# Fitting a minibinder to a helix and loop site on an Ig-like domain-containing protein

This site, on an Ig-like domain-containing protein from Dikarya, posed a mixed chemical problem. A binder had to cover a helical surface where hydrophobic and charged side chains sat together, along with a glycine-rich loop that offered mostly backbone.

Target sequence: MFGTKHLTVLAAVVALASAKPALDKRSVTCLRVGQTATAQWTNAAGQTCTWTGAVGSNFGTNSVNGGDYSCNGRCGAGCTGTAIGNAYTQDCFTHDICSYFENASGGASDPNCGAAFDAAIDDTATGSLRGCGQTNPSNPASPPSNRPSCS

Starting minibinder, 72 residues: QIEIYIIWSKKVRVEGKDFEIYFLKVKKGKGEHYELIIFRVIDGKLIPINLVIFHDKDDFEHTKEWFKKLLQ

Predicted complex (target, then binder):
């Protein structure tokens, strides 16, 4: 088996000027696998949608967008994380649930879930670096039986 | 053949703990994808604690720019 590693070192010179200390001021809401949590988002029509269910739930694959929803609440798609330290957070839960029910495919540009995507990106950094890590569950796939309430 | 390119990386210390963060482009034969991997550093050893895989370059670039702002 052939492997070629081609490393390009990107030299990032951090300016000595006072950079905004964003990470130290950020908060993150860690979630526990197995707890009940509520996702809330604003859809493209301007309605507020909510869905309540288990963190770490496995909805399986969304057949419309192809996304992996096997570890809902994890910061990152599905259960593809690492042996330890998989961050589970409120914002990553909200993005996973939003993107599942809205069939999101546009990341930050998605008209339904784009704001949730950005919040999940922030939590991917803060949750990983500030201790929201857990072991992924091994739940069998079970599509949700309840739908979001939008109004 | 697997080729790995570091697009951006940063070493940070948060609450007394050391981490290394890598944004990577990974080429596998004719295919490619992007990864964000976060390592905890203990005694000079890198322990992976999160892995995020991107197939959409725009999502990867957007995420990378967000991390750059957050961690500056």
């Amino acid at each position: 088996m052939f492997g070629t590693k081609h490393l390009t070192v990107l030299a990032a010179v951090v300016a000595l000027a006072s950079a905004k200390p964003a990470l130290d001021k950020r908060s993150v809401t860690c979630l526990r696998v197995g707890q009940t949590a509520t996702a809330q988002w604003t859809n493209a029509a301007g309605q507020t949608c909510t869905w309540t269910g288990a963190v770490g739930s496995n909805f399986g694959t969304n057949s419309v967008n192809g996304g992996d929803y096997s570890c809902n609440g994890r910061c990152g798609a599905g259960c593809t994380g690492t042996a330890i330290g998989n961050a589970y957070t409120q914002d990553c839960f909200t993005h996973d649930i939003c993107s599942y029910f809205e069939n999101a495919s546009g990341g930050a540009s998605d008209p339904n879930c784009g704001a949730a995507f950005d919040a999940a990106i922030d939590d991917t950094a803060t949750g990983s670096l500030r201790g929201c890590g857990q072991t992924n569950p091994s739940n069998p796939a079970s599509p949700p039986s309840n739908r979001p309430s939008c109004s | 053949q697997i080729e790995i390119y570091i697009i951006w990386s940063k070493k940070v210390r948060v609450e007394g703990k050391d981490f290394e963060i890598y944004f990577l482009k990974v080429k596998k034969g004719k295919g490619e994808h992007y990864e964000l991997i976060i390592f905890r550093v203990i005694d000079g050893k890198l322990i992976p604690i999160n892995l995020v895989i991107f197939h959409d370059k725009d999502d990867f670039e957007h995420t990378k720019e967000w991390f750059k702002k957050l961690l500056q």

All structures and outcomes here were predicted by computation, and no binding was measured.

Initially, the binder's fourth strand ran along the target loop around Arg74 to Thr82, while its helix lay against target Phe117 to Ala125. Its first two strands covered target Leu129. Each step mutated the working design, meaning the best design up to that point. Residues belong to the binder unless identified as the target's.

## Step 1: isoleucine 2 to histidine, tryptophan 66 to histidine

Modelled with the target, this double histidine variant seemed a much weaker binder. On the helix, Trp66 had rested against target Asp118, Ile121 and Asp122, hydrogen bonding to Asp122. The smaller His66 kept all but the Asp118 contact. In the first strand, position 2 lost a glancing contact with target Thr4. Neither mutation could be blamed alone.

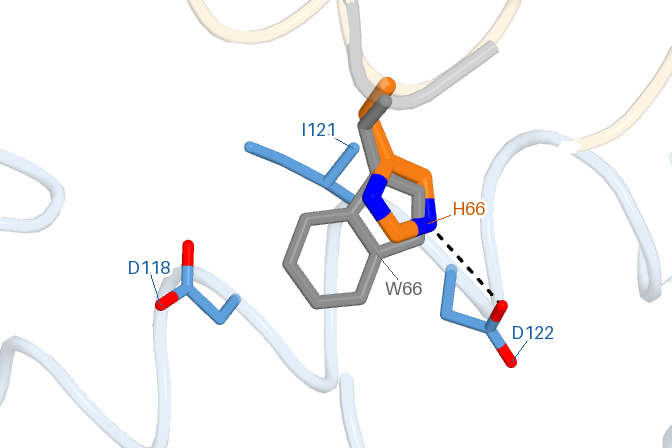
Tryptophan 66 to histidine near target Asp118, Ile121 and Asp122, with the old side chain gray, the new one orange and target residues blue. In every panel, a dashed line is a polar contact in that particular model; the text counts only contacts that most of the models share.

## Step 2: tryptophan 66 to arginine

Arginine at position 66 left the predicted hold on the target tighter. It touched the same target residues as tryptophan but formed salt bridges with Asp118 and Asp122. Its long stem could cover target Ile121 while its positive tip met the carboxylates, which probably explained the gain. Elsewhere, Ile49 gained a backbone hydrogen bond with target Asn86, while Ile21 left target Leu129. This became the working design.

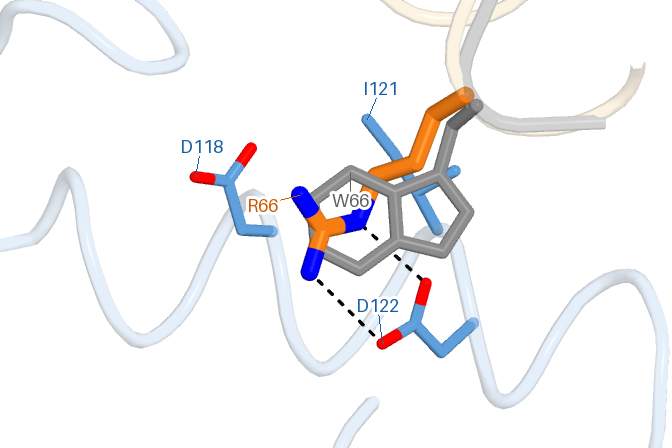
Tryptophan 66 to arginine beside target Asp118, Ile121 and Asp122.

## Step 3: aspartate 59 to glutamate, leucine 71 to isoleucine

As a variant of the working design, this pair was predicted to be a far weaker binder. Both sat on the helix, where Asp59 had touched target Phe117 and Leu71 had touched target Leu23. Although the mutations were conservative, no reliable bound arrangement emerged, so the cause stayed unclear.

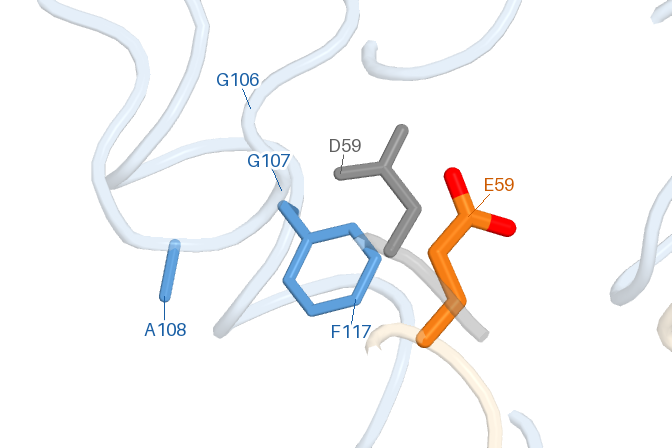
Aspartate 59 to glutamate near target Gly107, Ala108 and Phe117.

## Step 4: isoleucine 49 to valine, asparagine 50 to serine

With these two fourth-strand mutations, computed binding got much worse. Ile49 had lain against target Gly85 and Ser128, while Asn50 hydrogen bonded to target Arg74, Ser128 and the Cys75 backbone. The variant could not be placed with confidence. Serine may have been too short to span that network, though valine may also have contributed.

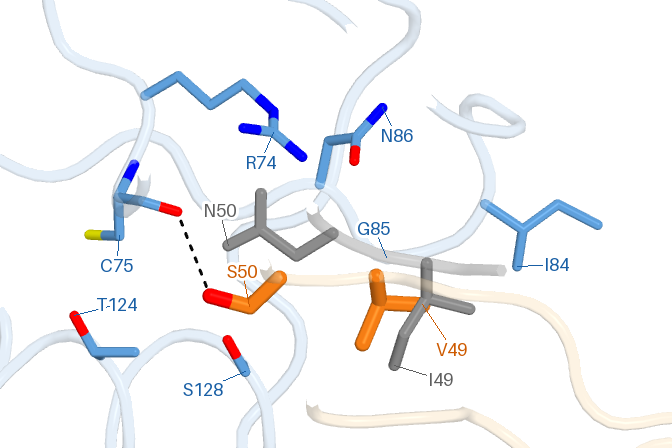
Isoleucine 49 to valine and asparagine 50 to serine among target Arg74, Cys75, Gly85, Asn86 and Ser128.

## Step 5: proline 48 to leucine

Leucine at position 48 rendered the binder far less potent in the prediction. Proline, in the fourth strand, had nestled against target Thr82, whereas leucine made a backbone hydrogen bond to it. Nearby, Ile38 lost target Ser128 and Leu51 lost target Gly81, although other contacts formed. Proline's rigid ring may have held the strand in a shape that suited the loop.

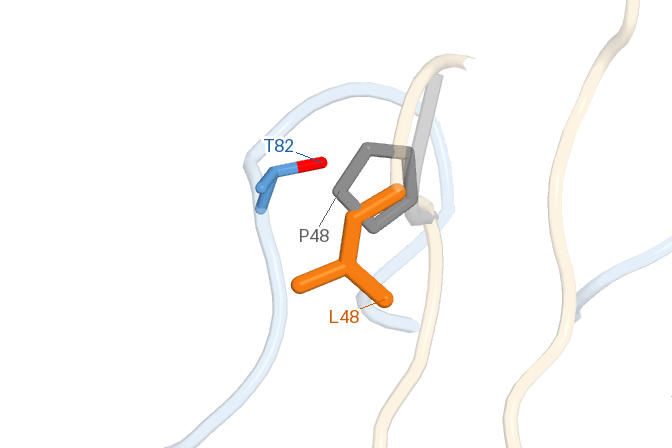
Proline 48 to leucine beside target Thr82.

## Step 6: glutamate 15 to tyrosine, asparagine 50 to serine

The modelled variant with Tyr15 and Ser50 appeared to bind much more weakly, and its position on the target was uncertain. Tyrosine removed the charge that had paired Glu15, in a loop, with target Arg130. Ser50 had now featured in two poor variants, which cast suspicion on it without isolating its effect.

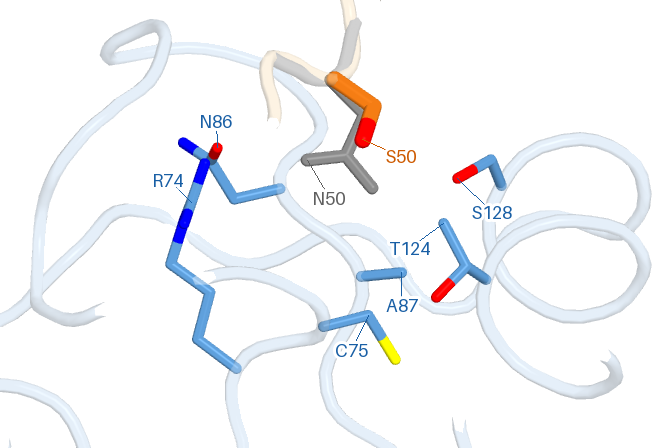
Asparagine 50 to serine near target Arg74, Cys75 and Ser128.

## Step 7: phenylalanine 19 to proline, leucine 71 to asparagine

Together, Pro19 and Asn71 left the expected grip far looser, with no dependable complex to inspect. Phe19 had covered target Leu129, and Leu71 had met target Leu23. Both mutations removed hydrophobic surface, and proline, lacking a backbone NH, may also have disturbed the second strand.

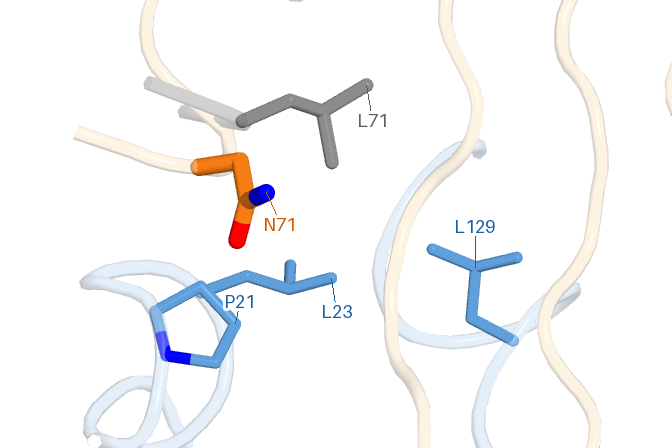
Leucine 71 to asparagine near target Pro21, Leu23 and Leu129.

## Step 8: proline 48 to phenylalanine, arginine 66 to methionine

Compared with the working design, the Phe48 and Met66 variant was a much weaker predicted binder. Methionine still touched target Ile121 but lost the salt bridges to target Asp118 and Asp122. Phe48 leaned on target Gly81 and made a backbone hydrogen bond to target Thr82. The binder shifted, and Ile49 lost its bond with target Asn86. Either mutation could have been responsible.

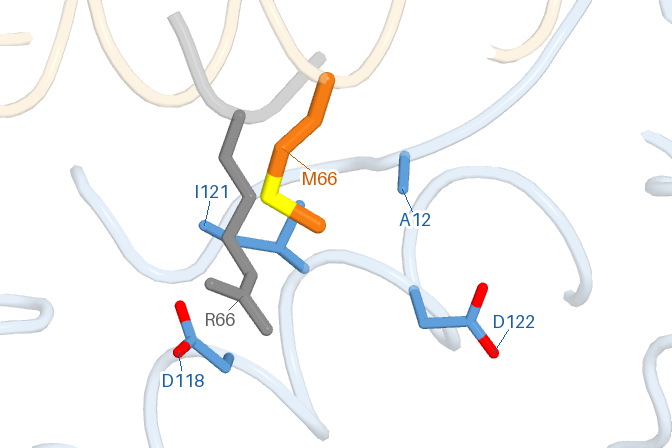
Arginine 66 to methionine near target Asp118, Ile121 and Asp122.

## Step 9: leucine 36 to tyrosine, isoleucine 38 to valine

When it came to this third-strand pair, predicted binding got far worse. Leu36 had only grazed target Thr124, while Ile38 sat against target Ser128. Tyrosine might have crowded the interface or valine left a gap, but the complex was too uncertain to tell.

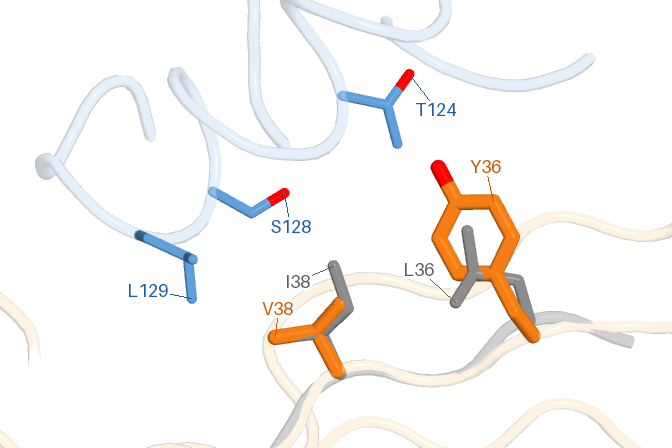
Leucine 36 to tyrosine and isoleucine 38 to valine near target Thr124, Ser128 and Leu129.

## Step 10: leucine 51 to lysine, phenylalanine 54 to isoleucine

These fourth-strand mutations made the design a more potent binder in the model. Like leucine, Lys51 made a backbone hydrogen bond to target Arg74 and touched target Gly81. Position 54 had no lasting target contact before or after. Ile21 regained target Leu129, but the contacts at the mutated positions did not explain the gain. Both mutations joined Arg66 in the working design.

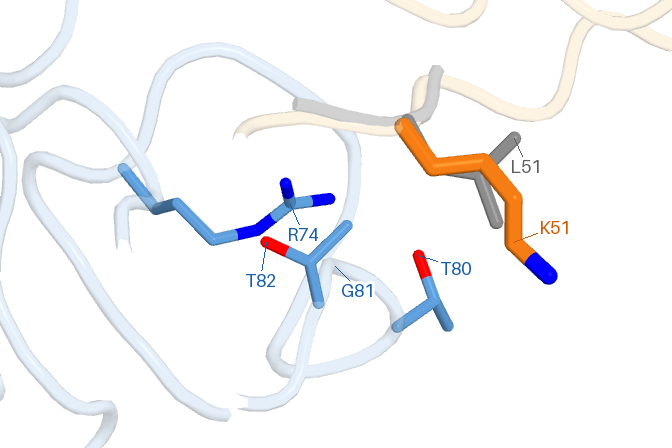
Leucine 51 to lysine beside target Arg74, Thr80, Gly81 and Thr82.

## Step 11: leucine 36 to phenylalanine, arginine 66 to leucine

Modelled against the target, the Phe36 and Leu66 variant looked much weaker and found no convincing placement. Leucine could not reproduce the salt bridges from Arg66 to target Asp118 and Asp122. That was a plausible cause, although extra bulk near target Thr124 could also have mattered.

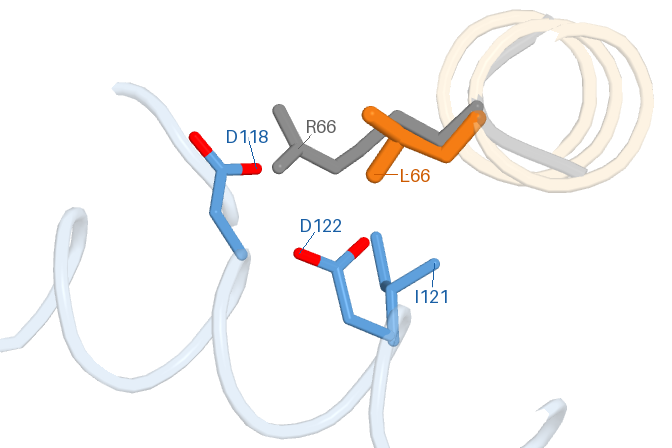
Arginine 66 to leucine near target Asp118, Ile121 and Asp122.

## Step 12: isoleucine 49 to phenylalanine

Phenylalanine at position 49 left the computed hold far looser. Ile49 had made backbone hydrogen bonds with target Thr82 and Asn86, and the variant's contacts could not be established. Those bonds did not require isoleucine as such, so the larger ring perhaps kept the strand from approaching the loop.

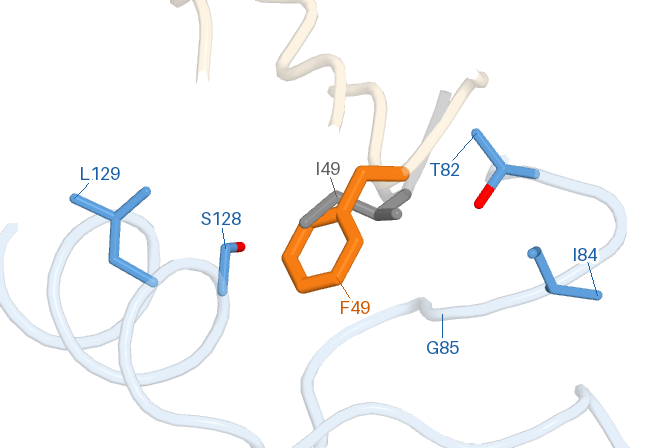
Isoleucine 49 to phenylalanine among target Thr82, Ile84, Gly85, Ser128 and Leu129.

## Step 13: leucine 70 to alanine

The Ala70 version of the working design was predicted to bind far more weakly, with no trustworthy docking. Near the helix end, Leu70 had pressed against target Arg26 and Asp122 and shared a backbone hydrogen bond with target Leu23. Alanine's methyl group was probably too small to fill that space.

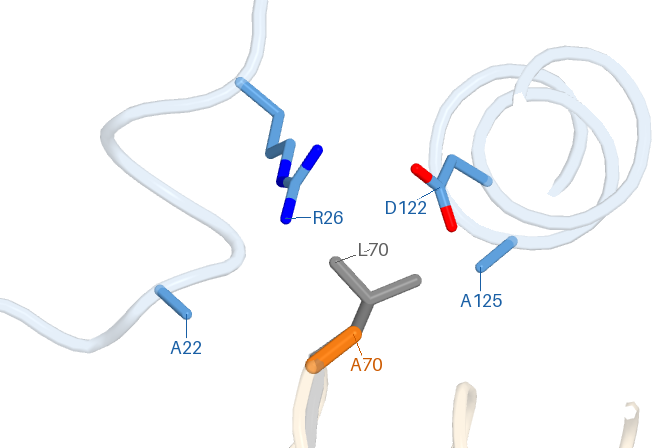
Leucine 70 to alanine near target Ala22, Arg26, Asp122 and Ala125.

## Step 14: phenylalanine 67 to glutamine, leucine 70 to serine

With Gln67 and Ser70, modelled binding fell sharply and the bound geometry became uncertain. Phe67 had covered target Ile121, Thr124 and Ala125, a largely nonpolar patch likely ill suited to glutamine. Given the previous step, however, shrinking Leu70 might have been enough.

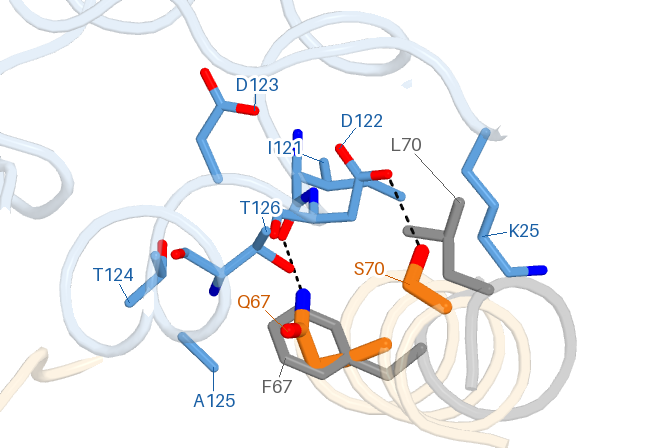
Phenylalanine 67 to glutamine and leucine 70 to serine near target Ile121, Asp122, Thr124 and Ala125.

## Step 15: phenylalanine 19 to tyrosine, isoleucine 49 to asparagine

Tyr19 and Asn49 rendered the binder much less potent by prediction. They added a hydroxyl to the ring that had covered target Leu129 and put an amide beside the target loop. Burying these polar groups may have been costly, but no reliable structure showed this.

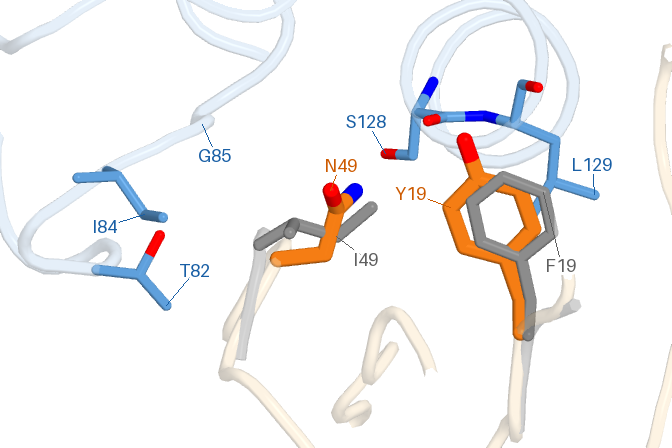
Phenylalanine 19 to tyrosine and isoleucine 49 to asparagine near target Thr82, Ile84, Ser128 and Leu129.

## Step 16: arginine 66 to asparagine

The Asn66 variant seemed a far weaker binder when modelled, and its contacts were unresolved. Short and neutral, asparagine could not replace arginine's salt bridges with target Asp118 and Asp122. This single mutation suggested that polarity alone was insufficient there.

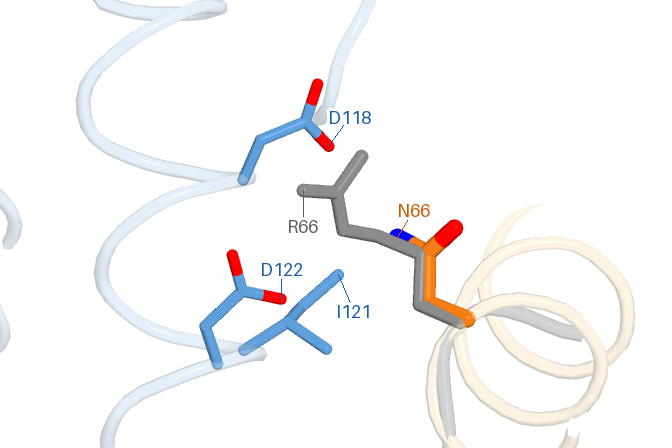
Arginine 66 to asparagine near target Asp118, Ile121 and Asp122.

## The resulting design and what the predictions favored

The best design carried tryptophan 66 to arginine, leucine 51 to lysine and phenylalanine 54 to isoleucine, and was predicted to bind far better than the start.

Final sequence: QIEIYIIWSKKVRVEGKDFEIYFLKVKKGKGEHYELIIFRVIDGKLIPINKVIIHDKDDFEHTKERFKKLLQ

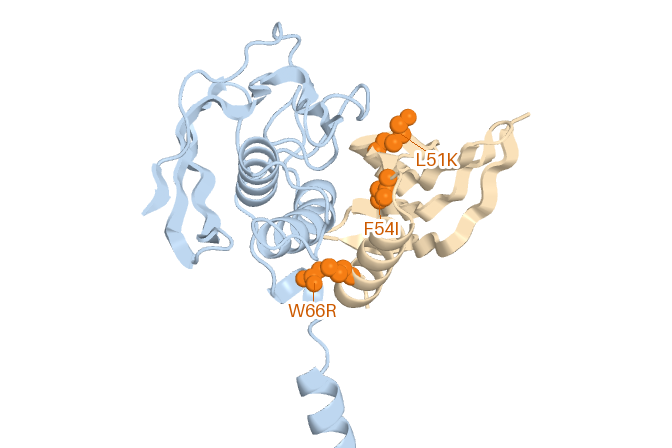
The final complex, with the target pale blue, the binder pale orange and side chains that differ from the start as orange spheres.

On the binder's helix, the predictions favored a long, positive side chain at 66 to pair with target Asp118 and Asp122, beside substantial hydrophobic residues at 67 and 70. Along the target loop they favored Pro48, Ile49 and the hydrogen-bonding Asn50, with Lys51 and Ile54 supported only as a pair. The best design also kept Val12, Val14, Phe19 and Ile21 around target Leu129, and Glu15 opposite target Arg130.

The clearest things to avoid came from single mutations: leucine at 48, phenylalanine at 49, asparagine at 66 and alanine at 70. The case for keeping Glu15, Phe19, Asn50 and Phe67 was less direct, resting on their modelled contacts and on paired mutations.